Biochemist: The target is a DNA-binding protein from Euryarchaeota, or possibly one domain of it: MKREVIIDTNGLMIPGQFGIDIFMELKRLGFDSYVVPRASVRELEKISTQGRGRDSTAAKIALSLLDRCTIVEKEGFADDVIMELATSKEDTVLTSDVELKKRLCSKGVSIVQLRERTHLSL

The starting minibinder is: QSLEEELLELLREGGVDEEAIIEIFLKSLKAGNSPLFMIAFFILNFYELGFSREELEEVAEEMIREVENVKSEEELYRLWEKYQRRIEEAEQ

Structural biologist: Every structure here is computed, and each substitution's effect is inferred from predictions rather than measured.

Biochemist: Is the binder's Leu29→Lys a gain, a loss or neutral for binding?

Structural biologist: A predicted loss. Leu29, in the binder's helix 2, rests against the target's Asp21 and Leu65, whereas with lysine the binder cannot be placed reliably. Despite the nearby aspartate, this spot probably suits a nonpolar side chain better than a charge.

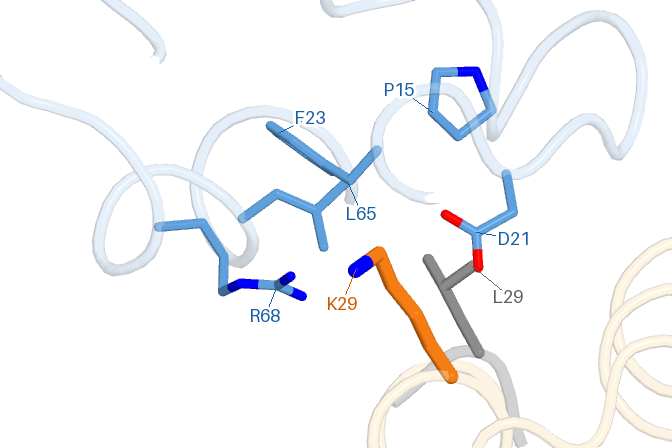
Leu29→Lys near the target's Asp21 and Leu65, with the old side chain gray, the new one orange and target residues blue. These views use one predicted model apiece and draw its polar contacts as dashes; a bond that most other predictions lack is treated as absent in the text.

Biochemist: Is the effect of Phe41→Tyr on affinity positive, negative or null?

Structural biologist: Null, as modelled. Phe41, in helix 3, lies across the target's Gln17, Phe18 and Gly19. Tyrosine keeps that footprint, reaches Gly16 and hydrogen-bonds to the Gln17 backbone. The new bond may only repay the cost of taking the hydroxyl out of water. The starting design remains the parent.

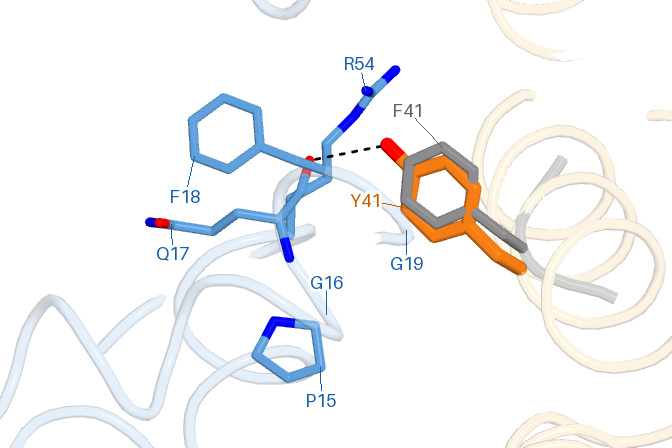
Phe41→Tyr beside the target's Gly16, Gln17, Phe18 and Gly19.

Biochemist: Does Glu91→Leu improve binding?

Structural biologist: No, predicted binding is neither better nor worse. Glu91, in helix 5, forms a salt bridge with the target's Arg54, while leucine finds no lasting partner. That ion pair, near the binder's end, apparently contributes little.

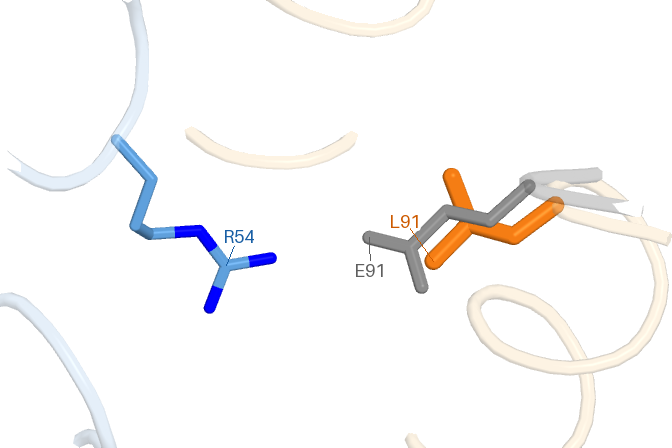
Glu91→Leu with the target's Arg54.

Biochemist: Does Phe41→Tyr/Trp80→Phe weaken or strengthen the binder's grip?

Structural biologist: Neither, the computed grip is essentially unchanged. Tyr41 repeats its earlier contacts and adds a hydrogen bond to the target's Arg54. In helix 5, Trp80 only grazes the target's Phe18 and Gly19, whereas phenylalanine settles against Phe18. The binder's Ile22 also picks up Lys60 and Ile61. The extra contacts bring no evident advantage, so the parent stays.

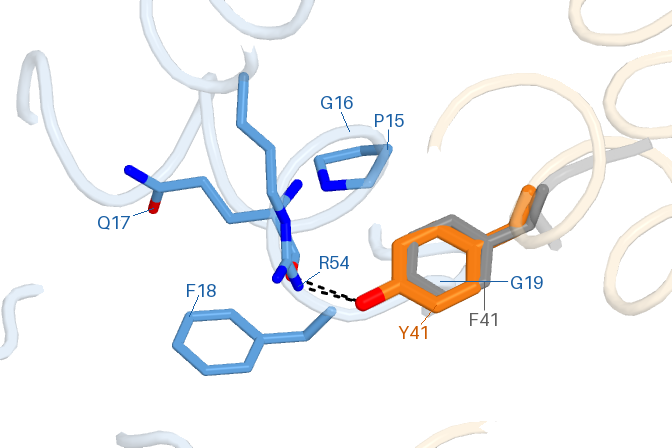
Phe41→Tyr in the double substitution, near the target's Gln17, Phe18, Gly19 and Arg54.

Biochemist: How would you label Trp80→Ser: gain, loss or neutral?

Structural biologist: A predicted gain, and this design becomes the parent. Serine gives up tryptophan's glancing touch on the target's Phe18 and Gly19 and makes no persistent contact, so contacts alone don't explain it. Perhaps removing a bulky ring at the edge lets the helices seat better, which phenylalanine would be too large to allow.

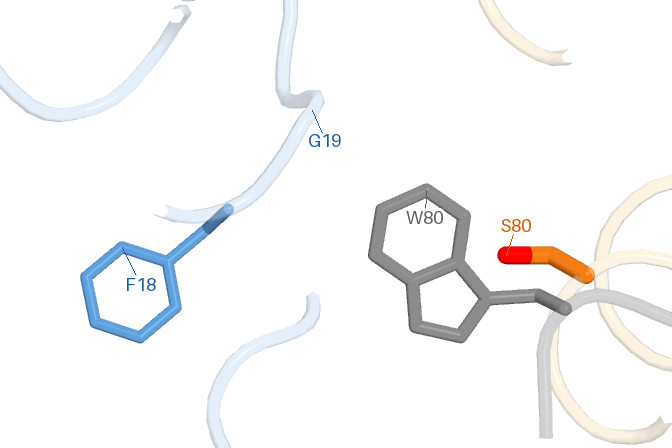
Trp80→Ser near the target's Phe18 and Gly19.

Biochemist: Is Ile22→Leu positive, negative or null for affinity?

Structural biologist: Negative in the prediction. Ile22, in helix 2, sits against the target's Thr57, and leucine shifts to Ile61 instead. The two are equal in size and similarly nonpolar, so shape is the likely issue: isoleucine branches closer to the backbone, which may fit better beside Thr57.

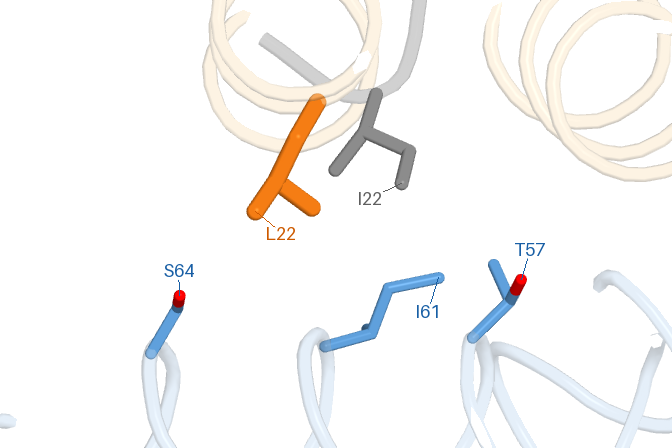
Ile22→Leu facing the target's Thr57, Ile61 and Ser64.

Biochemist: Is Glu48→Leu an improvement?

Structural biologist: Yes, a large predicted improvement, giving a new parent. Glu48, in helix 3, hydrogen-bonds to the target's Thr57 in the starting design, but in the Ser80 parent it only brushes Thr57 and Arg54. Leucine packs against both. Arginine's carbon stem and threonine's methyl group offer nonpolar surface, which leucine probably covers without the cost of burying a poorly paired charge.

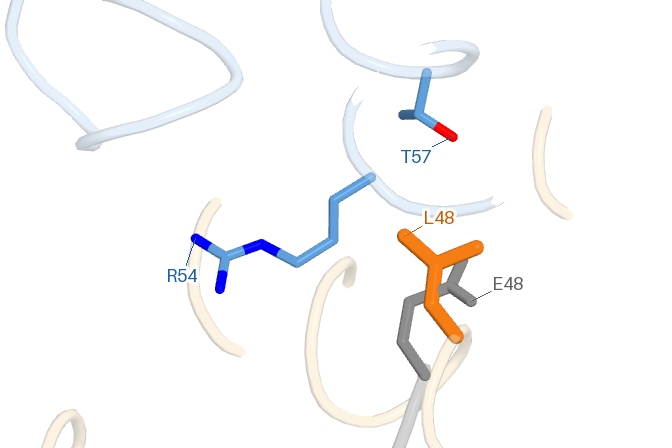
Glu48→Leu beside the target's Arg54 and Thr57.

Biochemist: Does Phe37→Asn/Leu44→Tyr loosen or tighten the grip?

Structural biologist: It loosens the modelled grip greatly. Both positions are in helix 3. Phe37 covers the target's loop at Gly19, Ile20 and Asp21, while asparagine hardly reaches Gly19 and Asp21. Tyr44 keeps leucine's contact with Thr57 and adds a hydrogen bond to it.

Elsewhere, the binder's Tyr77 gains the target's Glu25 and His119, but its Glu18 loses a salt bridge to Lys60, its Ile22 loses Ile61, and its Leu48 loses Arg54. Uncovering the loop or crowding Thr57 could each be responsible, and this design cannot separate them.

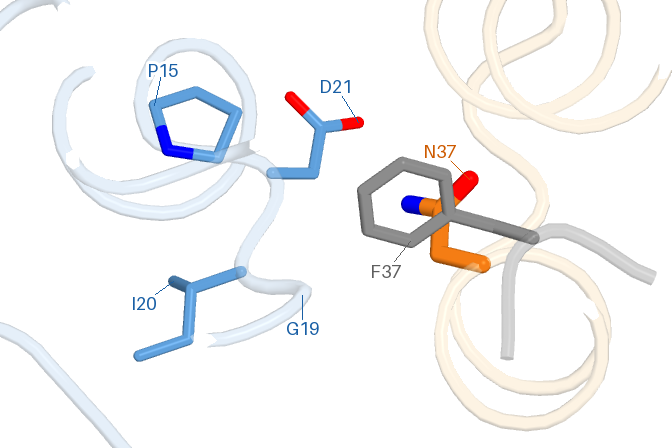
Phe37→Asn beside the target's Gly19, Ile20 and Asp21.

Biochemist: Gain, loss or neutral for Leu79→Ile?

Structural biologist: Neutral, by prediction. Neither side chain at this helix 5 position keeps in contact with the target, so a change in branching presumably has little to disturb.

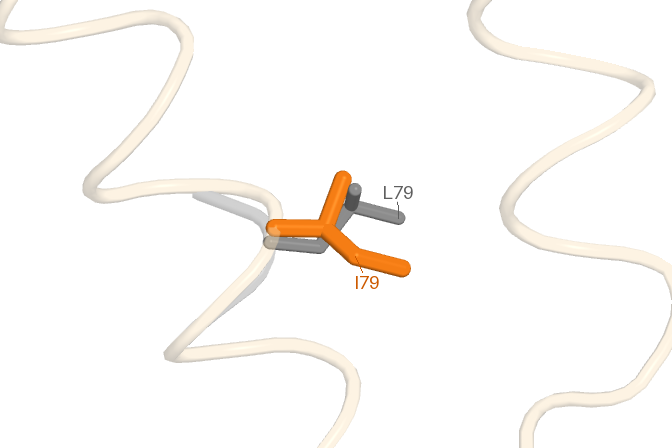
Leu79→Ile, with no target residue close enough to draw.

Biochemist: What effect does Leu29→Pro/Phe41→Leu have on affinity?

Structural biologist: A strongly negative one is predicted. The parent's Leu29 meets the target's Asp21 and Leu65, and its Phe41 spans Gln17 to Gly19, but this design has no dependable docked arrangement. Proline lacks a backbone amide hydrogen and may distort helix 2, while leucine lacks the ring's flat face. Either or both could matter.

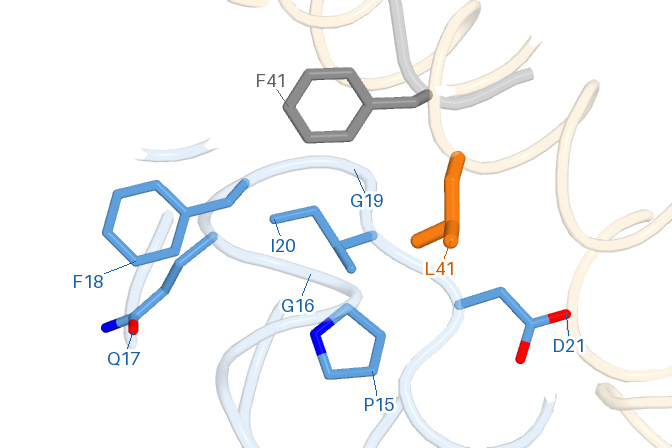
Phe41→Leu near the target's Gln17, Phe18 and Gly19.

Biochemist: Does Ile21→Leu/Leu26→Val improve binding?

Structural biologist: Yes, a predicted improvement, and it becomes the parent. Both lie in helix 2. The binder's position 21 has no sustained target contact before or after. Leu26 touches the target's Ser64 and Leu65, while valine keeps only Ser64, and the binder's Lys30 now leans on Arg68. The helix may sit slightly differently, but neither substitution can be credited alone.

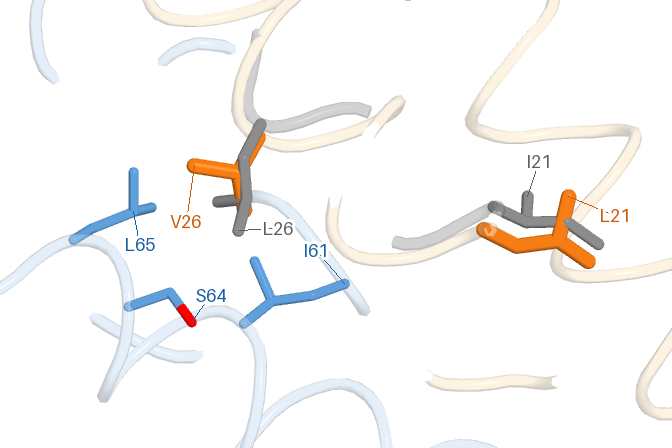
Leu26→Val and Ile21→Leu, shown with the target's Ile61, Ser64 and Leu65.

Biochemist: Does Glu73→Gln weaken or strengthen the grip?

Structural biologist: Neither, the expected grip is about the same. This removes a negative charge from helix 5, at a position where neither residue engages the target.

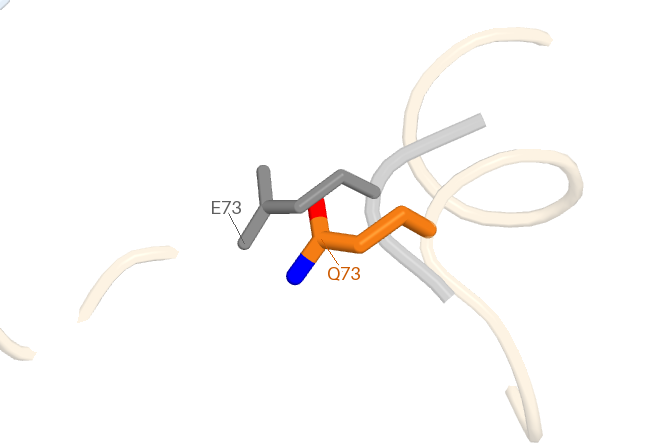
Glu73→Gln, with no target residue near enough to show.

Biochemist: And Met38→Leu: gain, loss or neutral?

Structural biologist: Neutral in the model. Although it follows Phe37 in helix 3, neither methionine nor leucine here holds a contact with the target, and the swap preserves nonpolar character.

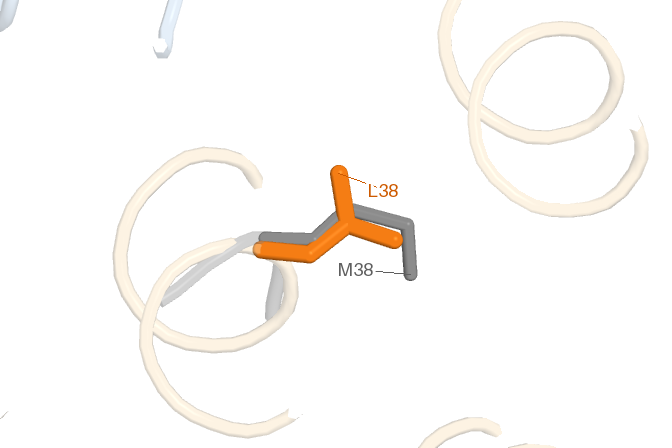
Met38→Leu, with no target residue within drawing range.

Biochemist: Is Tyr77→Asp positive, negative or null?

Structural biologist: Null for predicted affinity. Tyr77, in helix 5, rests on Thr118 in a target strand, and aspartate lets that contact go. Like the Glu91 salt bridge, it appears dispensable.

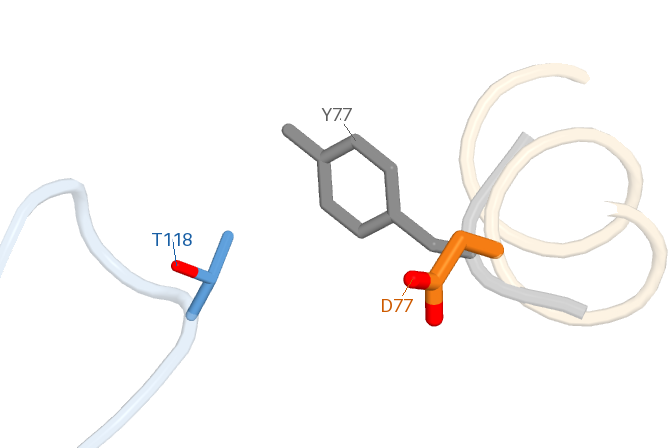
Tyr77→Asp with the target's Thr118.

Biochemist: Does Phe25→Leu make for better binding?

Structural biologist: No, computed binding is no better and no worse. Phe25, in helix 2, touches the target's Pro15 and Ile61, and leucine retains just Ile61. A smaller nonpolar side chain seems sufficient, so the parent is unchanged.

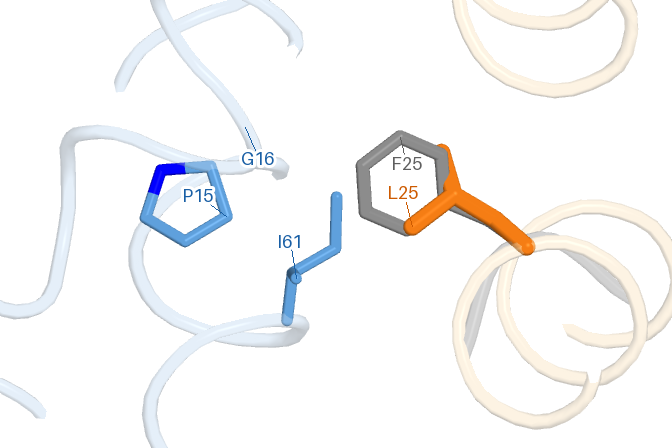
Phe25→Leu near the target's Pro15, Gly16 and Ile61.

Biochemist: Does Val26→Ile tighten or loosen the grip?

Structural biologist: Neither, the predicted grip holds about level. Valine touches only the target's Ser64, while isoleucine also reaches Ile61 and Leu65, and the binder's Lys30 loses its packing against Arg68. Those changes may offset each other, or each may matter little.

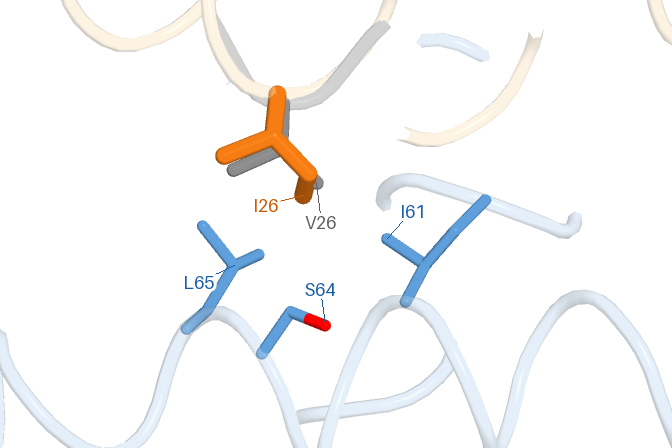
Val26→Ile facing the target's Ile61, Ser64 and Leu65.

Biochemist: Which design is best overall?

Structural biologist: The one carrying Ile21→Leu/Leu26→Val/Glu48→Leu/Trp80→Ser. It is predicted to bind far better than the start, with a confidently modelled interface: QSLEEELLELLREGGVDEEALIEIFVKSLKAGNSPLFMIAFFILNFYLLGFSREELEEVAEEMIREVENVKSEEELYRLSEKYQRRIEEAEQ

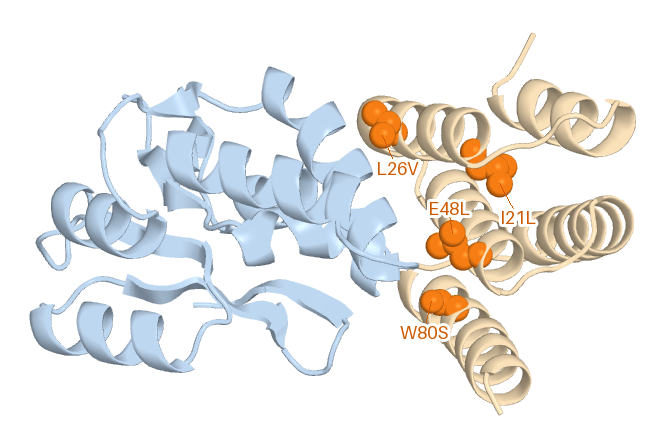
The final complex, with the target pale blue, the binder pale orange and side chains that differ from the start as orange spheres.

Biochemist: What does this target want from a binder?

Structural biologist: The predictions favor nonpolar coverage of two neighboring patches, supplied by the binder's helices 2 and 3. One is the target's helical face from Arg54 to Leu65. It suits leucine over glutamate at binder position 48, the largest gain from a single substitution, and isoleucine over leucine at 22. Position 25 takes phenylalanine or leucine, 26 takes valine or isoleucine, and Leu29 reaches from Leu65 to Asp21.

The other patch is the target's Gln17 to Asp21, covered by the binder's Phe37 and by phenylalanine or tyrosine at 41. Keeping those rings, along with Leu44 against Thr57, is prudent, though the evidence against replacing them comes only from paired substitutions.

The best design also retains polar links from the binder's Glu18 to Thr57 and Lys60, Lys30 to Asp67, and Asn45 to Arg54, none tested individually. Helix 5's contacts through Tyr77 and Glu91 each look optional, and serine is favored over tryptophan at 80. The predictions argue against lysine at 29, caution against proline within a contact helix, and give no reason to prefer a design merely because it adds hydrogen bonds or contacts.